# A nanobody against a GSKIP domain-containing protein

Target, a GSKIP domain-containing protein from Gloeophyllaceae: MSQPASFYRDELRRILNEQFFGVSSFIITGASAEDATASVKLLEGRDVTIILTARGYQVRPYCTSGSMYETIESLLRSISPMYASKYQEVLLSKLGQLSQH

Starting nanobody (VHH, 122 residues): QVQLVESGGGSAQPGGSLRLSCAVSGSLSNVLAYGWFRQAPGKQRELVARISSSGSLTNYADSVKGRFTISRDNGWNTVYLQSNSLKPEDSAVYYCNVLEDNPELDGNYPYWGQGTQVTVSS

Backbone model:
Amino acid sequence: MSQPASFYRDELRRILNEQFFGVSSFIITGASAEDATASVKLLEGRDVTIILTARGYQVRPYCTSGSMYETIESLLRSISPMYASKYQEVLLSKLGQLSQH
Amino acid sequence: QVQLVESGGGSAQPGGSLRLSCAVSGSLSNVLAYGWFRQAPGKQRELVARISSSGSLTNYADSVKGRFTISRDNGWNTVYLQSNSLKPEDSAVYYCNVLEDNPELDGNYPYWGQGTQVTVSS
Repeated sequence: MSQPASFYRDELRRILNEQFFGVSSFIITGASAEDATASVKLLEGRDVTIILTARGYQVRPYCTSGSMYETIESLLRSISPMYASKYQEVLLSKLGQLSQH
Repeated sequence: QVQLVESGGGSAQPGGSLRLSCAVSGSLSNVLAYGWFRQAPGKQRELVARISSSGSLTNYADSVKGRFTISRDNGWNTVYLQSNSLKPEDSAVYYCNVLEDNPELDGNYPYWGQGTQVTVSS
């Protein structure tokens, strides 16, 4: 085992904190040397479970897509229209800053 | 002990305005955002407006964009929602919210106020 149990937990915690503009809240619910899980309350009012492994991000329970996402942003955009709207606002703000030189 | 106390709710006519206030007291070490949510009968609580702790980012529900404005005072202990051009669809209980990064919960933690009723007559 090359990773301490805290590695995935710390990464998932850090990345979900960065998404505060587009989710309501989260709590880490499990961690191991191989994965971490979080319960995330979406802006739509429903809860989802997000799982981080070395392969990327997944969402459960009813993982109807079954998709593995490389980034939390792509996962959240796929399952949360409200997140996608807020993400676009943040992205446009960052692009405006770059154009100002 | 964190406490959130809402005020400024009440009745309004369509097209009217209300200013909601939320006084935040107690020790908060790492606030991510302040916000207003609302819940109408039979619906889930939904985001109305949110402002980052730095003030640099604001989010609004599409249904209130251009009509509502979230702000904070210079003391950073009171959060406001200026609610203009009110519609009957805005009738709900409005809740103040503070999102704290909380290492003890291994996540972030939402503090909620008790809510204030906003009623817009039809």

Numbering is sequential along each chain, not by an antibody scheme. All structures and effects on binding came from computation rather than experiment.

The site on the target comprised a helix bearing Arg13 and Asn17, a loop bearing Phe20 and Phe21, a strand from Ser24 to Ile28, and a helical stretch from Lys86 to Gln97. At the start, the binder's CDR3 lay along the first helix and the strand, CDR1 and CDR2 met at target Phe20, and CDR2 and the adjoining framework reached the other helical stretch.

## CDR3 along the helix and strand

In trial 1, Asp101Gly was likely a setback for binding. The binder's Asp101 had formed a salt bridge with target Arg13 and a hydrogen bond with target Asn17. Glycine can supply neither and makes loops more flexible, which may explain why the variant could not be placed reliably on the target.

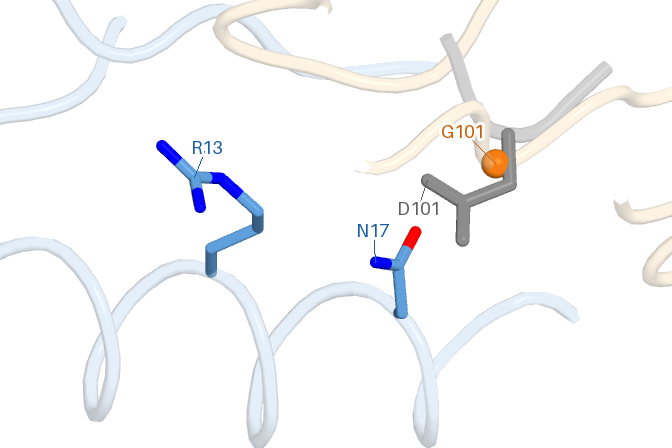
Asp101Gly beside target Arg13 and Asn17, with the old side chain gray, the new one orange and target residues blue. These views use one predicted model apiece and draw its polar contacts as dashes; the text follows the consensus of the predictions, so the two can differ.

For the Asn108Gln variant in trial 2, the interface was predicted to bind worse. The binder's Asn108 had rested against target Ser25 and Phe26, hydrogen bonding to the Phe26 backbone through both main chain and side chain. Glutamine keeps the amide but holds it one carbon farther out, perhaps too far. No dependable binding geometry emerged.

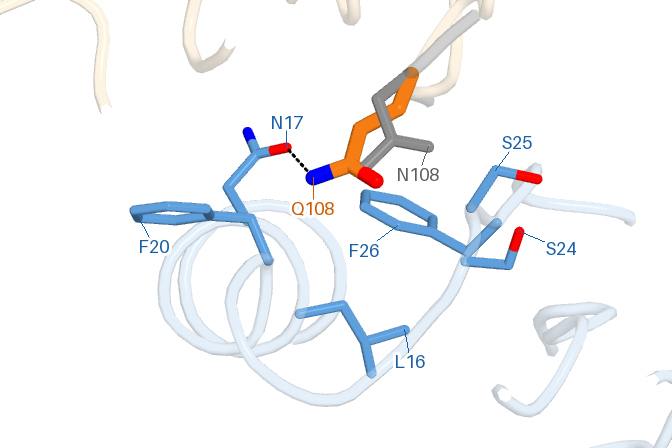
Asn108Gln near target Asn17, Ser25 and Phe26.

With Leu99Glu in trial 3, the target was expected to be held much more weakly, and the binder's position became uncertain. Its Leu99 had only grazed target Phe20, Ser24 and Ser25. Those light contacts hardly explained so large a loss, though a charge beside an aromatic ring may have been costly to shield from water.

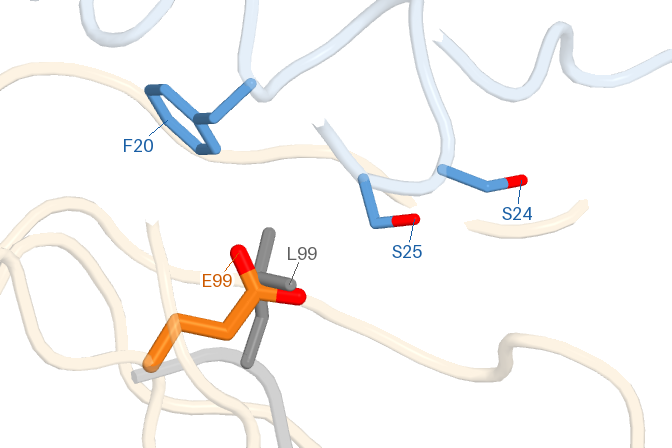
Leu99Glu near target Phe20, Ser24 and Ser25.

Trial 4's Pro110Asn variant was a keeper, computed to bind better, and became the running best. Proline had leaned on target Ser25, whereas asparagine hydrogen bonded to the backbone of target Ser24. Unlike proline, asparagine can donate hydrogen bonds, which plausibly suited the exposed strand. Elsewhere, the binder's Arg50 lost its bond to the target Val23 backbone.

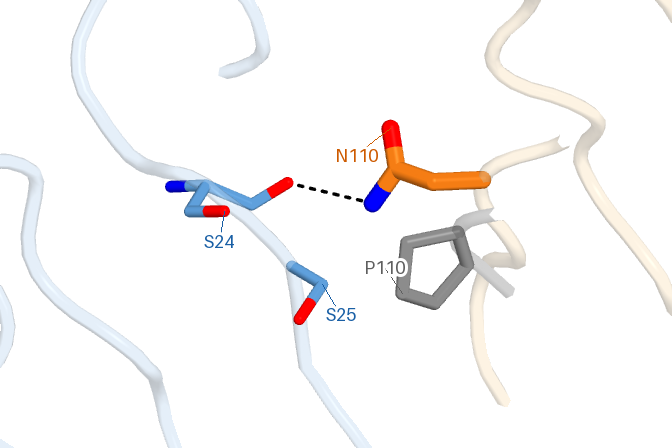
Pro110Asn beside target Ser24 and Ser25.

## CDR2 and the middle of CDR3

Carrying Asn59Tyr, Pro103Thr and Gly107Arg in trial 5, the nanobody was predicted to be a weaker binder than the running best. Its Asn59 had brushed target Phe21, Lys86, Glu89 and Val90. Pro103 had scarcely reached target Arg13, to which the Gly107 backbone was hydrogen bonded. A new arginine might have repelled Arg13, but the variant had no trustworthy placement and no single substitution could be blamed.

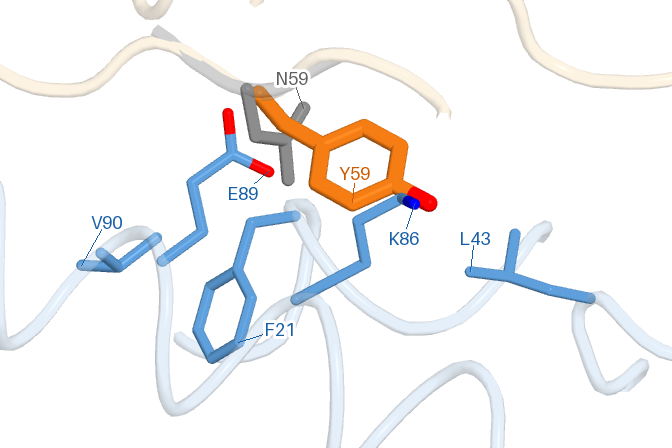
Asn59Tyr near target Phe21, Lys86, Glu89 and Val90, with the variant laid onto the earlier design's pose.

In trial 6, Arg50Asn reduced predicted engagement of the target. The binder's Arg50 had lain against target Phe20 and hydrogen bonded to its backbone. The shorter asparagine kept no lasting contact, a loss that apparently went uncompensated in this design.

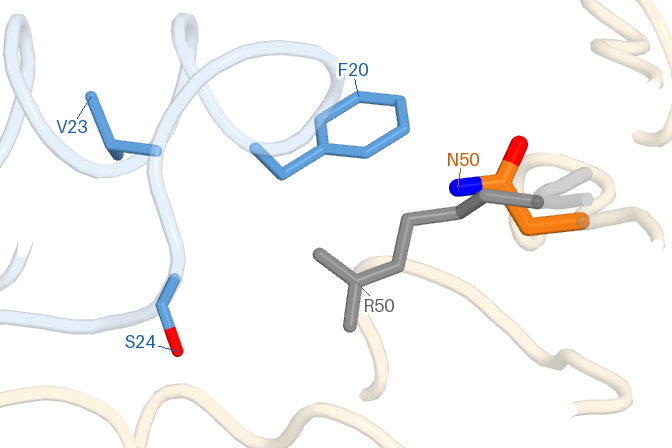
Arg50Asn near target Phe20, Val23 and Ser24.

Trial 7's combination of Leu57Pro, Pro103Leu and Asp106Glu was likely a large setback. The binder's Leu57 had packed against target Val90, while Pro103 was marginal. Asp106 had combined a salt bridge to target Arg13 with packing and main-chain pairing at target Ile28. Moving prolines could have reshaped both loops, but the complex was too uncertain to show the cause.

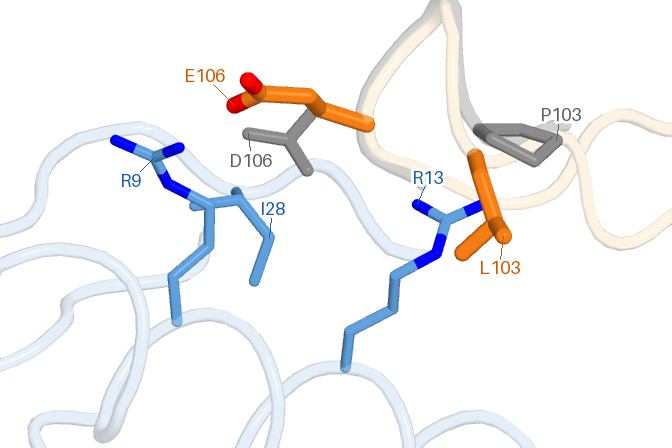
Asp106Glu and Pro103Leu near target Arg9, Arg13 and Ile28.

For trial 8's variant with Asn59Leu, Asn102Glu and Asp106Trp, the modelled interface bound better, and all three substitutions were carried forward. The binder's Leu59 settled against target Phe21 and Glu89, which asparagine had only skimmed. Trp106 traded the salt bridge for packing on target Arg9 and Arg13 while keeping the contacts with target Ile28. Positions 102 and 107 lost their backbone bonds to Arg13. Added nonpolar contact may have outweighed these losses, though no substitution was isolated.

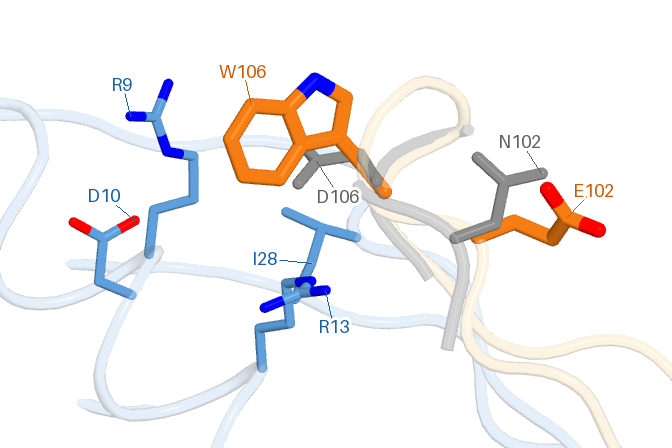
Asp106Trp and Asn102Glu near target Arg9, Asp10, Arg13 and Ile28.

## Around target Phe20 and Phe26

With Ser56Arg, Leu99Phe and Pro103Thr in trial 9, the target was expected to be held far more weakly. The binder's Ser56 and Pro103 had sat at the fringes of target Gln97 and Arg13, respectively, while Leu99 by now packed against target Phe20. A bulkier ring might have crowded that spot, but no convincing arrangement was found, and the three effects could not be separated.

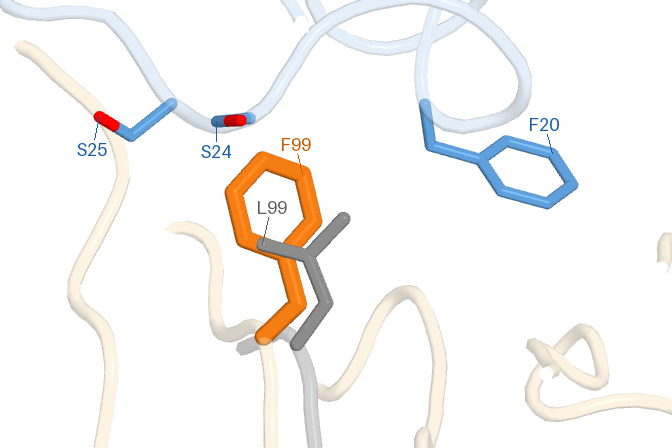
Leu99Phe near target Phe20, Ser24 and Ser25.

Trial 10's variant with Leu59Asn, Trp106Asp and Asn108Ile was dropped, being computed to bind far worse. The two reversions removed the leucine beside target Phe21 and the tryptophan beside target Arg9 and Arg13. Isoleucine also removed the amide of the binder's Asn108, which now bonded to target Asn17 as well as Phe26. Any of these losses could have contributed, and the binding geometry was left unresolved.

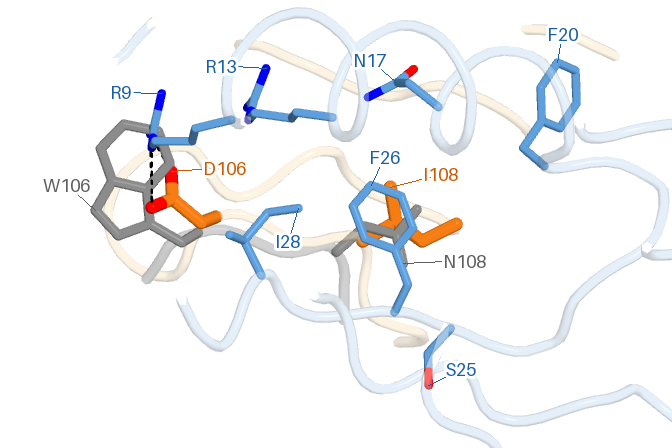
Trp106Asp and Asn108Ile near target Arg13, Asn17, Phe26 and Ile28.

Carrying Arg50Asn in trial 11, the nanobody was predicted to be a stronger binder, and it became the running best. Position 50 again gave up its bond to the target Phe20 backbone. The binder's Asp101 gained packing on target Asn17, while Leu59 left target Phe21 and Tyr60 lost a backbone bond to target Lys86. These contacts did not explain the gain. The contrast with trial 6 suggested that the effect depended on the substitutions adopted in trial 8.

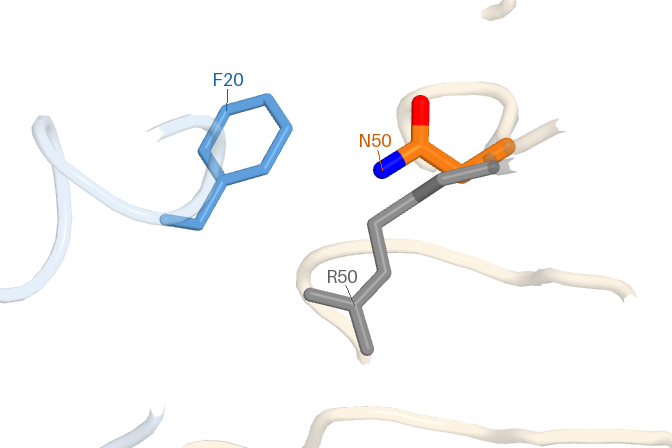
Arg50Asn near target Phe20.

In trial 12, Leu59Asn, Trp106Asp and Asn108Leu sharply reduced predicted engagement, leaving no credible placement. The binder's Leu59 had been packing on target Glu89 and Val90, and Trp106 on target Arg9, Arg13 and Ile28. Leucine at 108 is close to asparagine in size but cannot make its side-chain hydrogen bonds. As in trial 10, the accompanying reversions obscured its share of the loss.

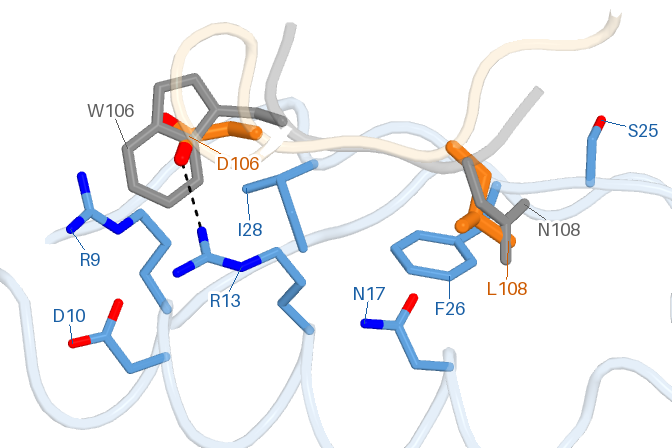
Trp106Asp and Asn108Leu near target Arg13, Asn17, Phe26 and Ile28.

## CDR1 and CDR3 around target Asn17

Trial 13's combination of Leu32Ile, Glu102Asn and Trp106Asp was likely an improvement, and it became the running best. The binder's Ile32 touched target Asn17 and Phe20, where leucine had been touching only Asn17. Asn102 recovered its backbone bond to target Arg13, Leu105 gained one, and Leu59 returned to target Phe21. Asp106 kept only the main-chain pairing with target Ile28. Credit could not be divided, but tryptophan was evidently dispensable in this setting.

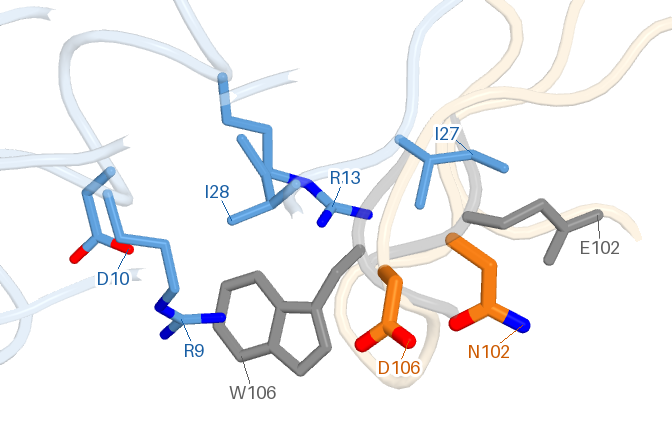
Trp106Asp and Glu102Asn near target Arg9, Arg13 and Ile28.

For the Asn108Phe variant in trial 14, the interface was predicted to bind far worse. Phenylalanine spread across target Asn17, Phe20 and Val23 through Phe26, but all of asparagine's hydrogen bonds disappeared. The binder's Ser56 and Asn102 also lost backbone bonds to target Gln97 and Arg13, respectively, and Asp101 stopped packing on Asn17. Broader contact seemed a poor exchange for well-placed polar bonds.

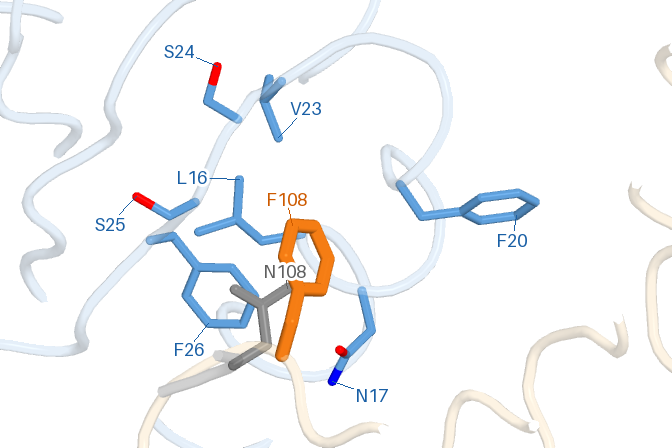
Asn108Phe among target Asn17, Phe20, Ser24, Ser25 and Phe26.

With Pro103Leu in trial 15, the target was expected to be held more weakly. Both residues made only glancing contact with target Arg13. The binder's Asp106 regained its Arg13 salt bridge and its packing on target Ile28, while Leu105 lost its backbone bond to Arg13. The contacts gave no clear explanation, though proline may have helped hold the loop's shape.

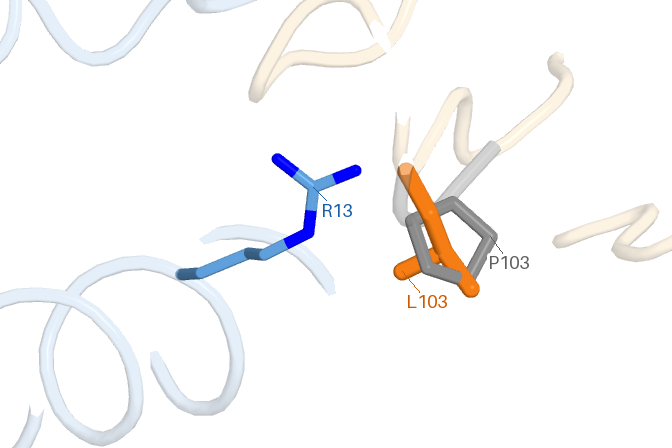
Pro103Leu near target Arg13.

Trial 16's variant with Ile32Leu, Asn108Leu and Asn110Pro was computed to bind far worse and was dropped. Position 32 kept its partners. The binder's Leu108 packed on target Phe20 and Phe26 and retained the main-chain pairing, but lacked the amide's bonds, and Pro110 gave up the bond to target Ser24. Leu57 and Leu99 left Phe20, and positions 105 and 106 shifted contacts as in trial 15. Losing both asparagines plausibly loosened the hold on the strand.

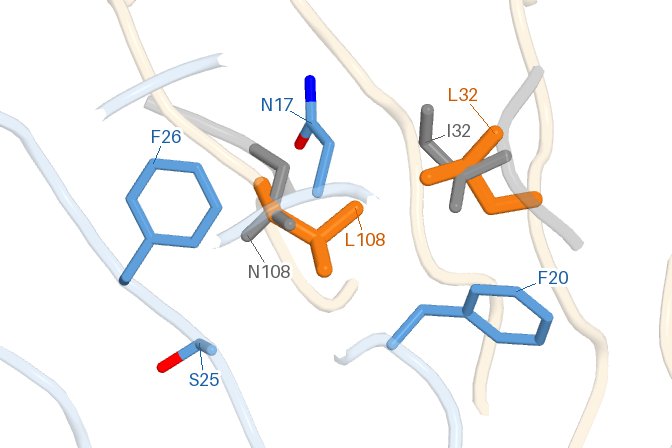
Asn108Leu and Ile32Leu near target Asn17, Phe20, Ser25 and Phe26.

## The whole interface

The overall best design came from trial 13. It carried Leu32Ile, Arg50Asn, Asn59Leu and Pro110Asn, had a confidently modelled interface, and was predicted to bind far better than the starting nanobody.

Final sequence: QVQLVESGGGSAQPGGSLRLSCAVSGSLSNVIAYGWFRQAPGKQRELVANISSSGSLTLYADSVKGRFTISRDNGWNTVYLQSNSLKPEDSAVYYCNVLEDNPELDGNYNYWGQGTQVTVSS

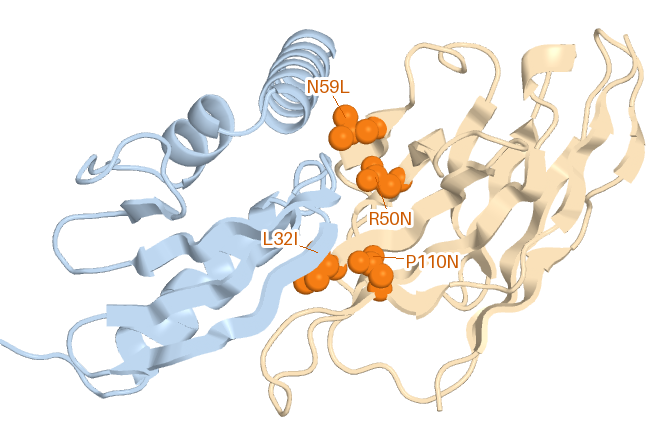
The final complex, with the target pale blue, the binder pale orange and side chains that differ from the start as orange spheres.

The predictions favored short polar side chains on the binder's CDR3: aspartate at 101 for target Arg13 and Asn17, asparagine at 108 for target Asn17 and the Phe26 backbone, and asparagine at 110 for the target Ser24 backbone. The loop's own backbone bonded to target Arg13 and Ile28, with proline preferred over leucine at 103.

Around target Phe20, Phe21 and Val90, the favored design placed aliphatic side chains at binder positions 32, 57, 59 and 99, although those at 32, 57 and 59 were never tested alone. The binder's Lys65 supplied a salt bridge to target Glu89. Preferences at 50 and 106 appeared to depend on the surrounding sequence.

The predictions argued against glycine at 101, a negative charge at 99, and a longer or nonpolar side chain at 108, even one that touched more of the target.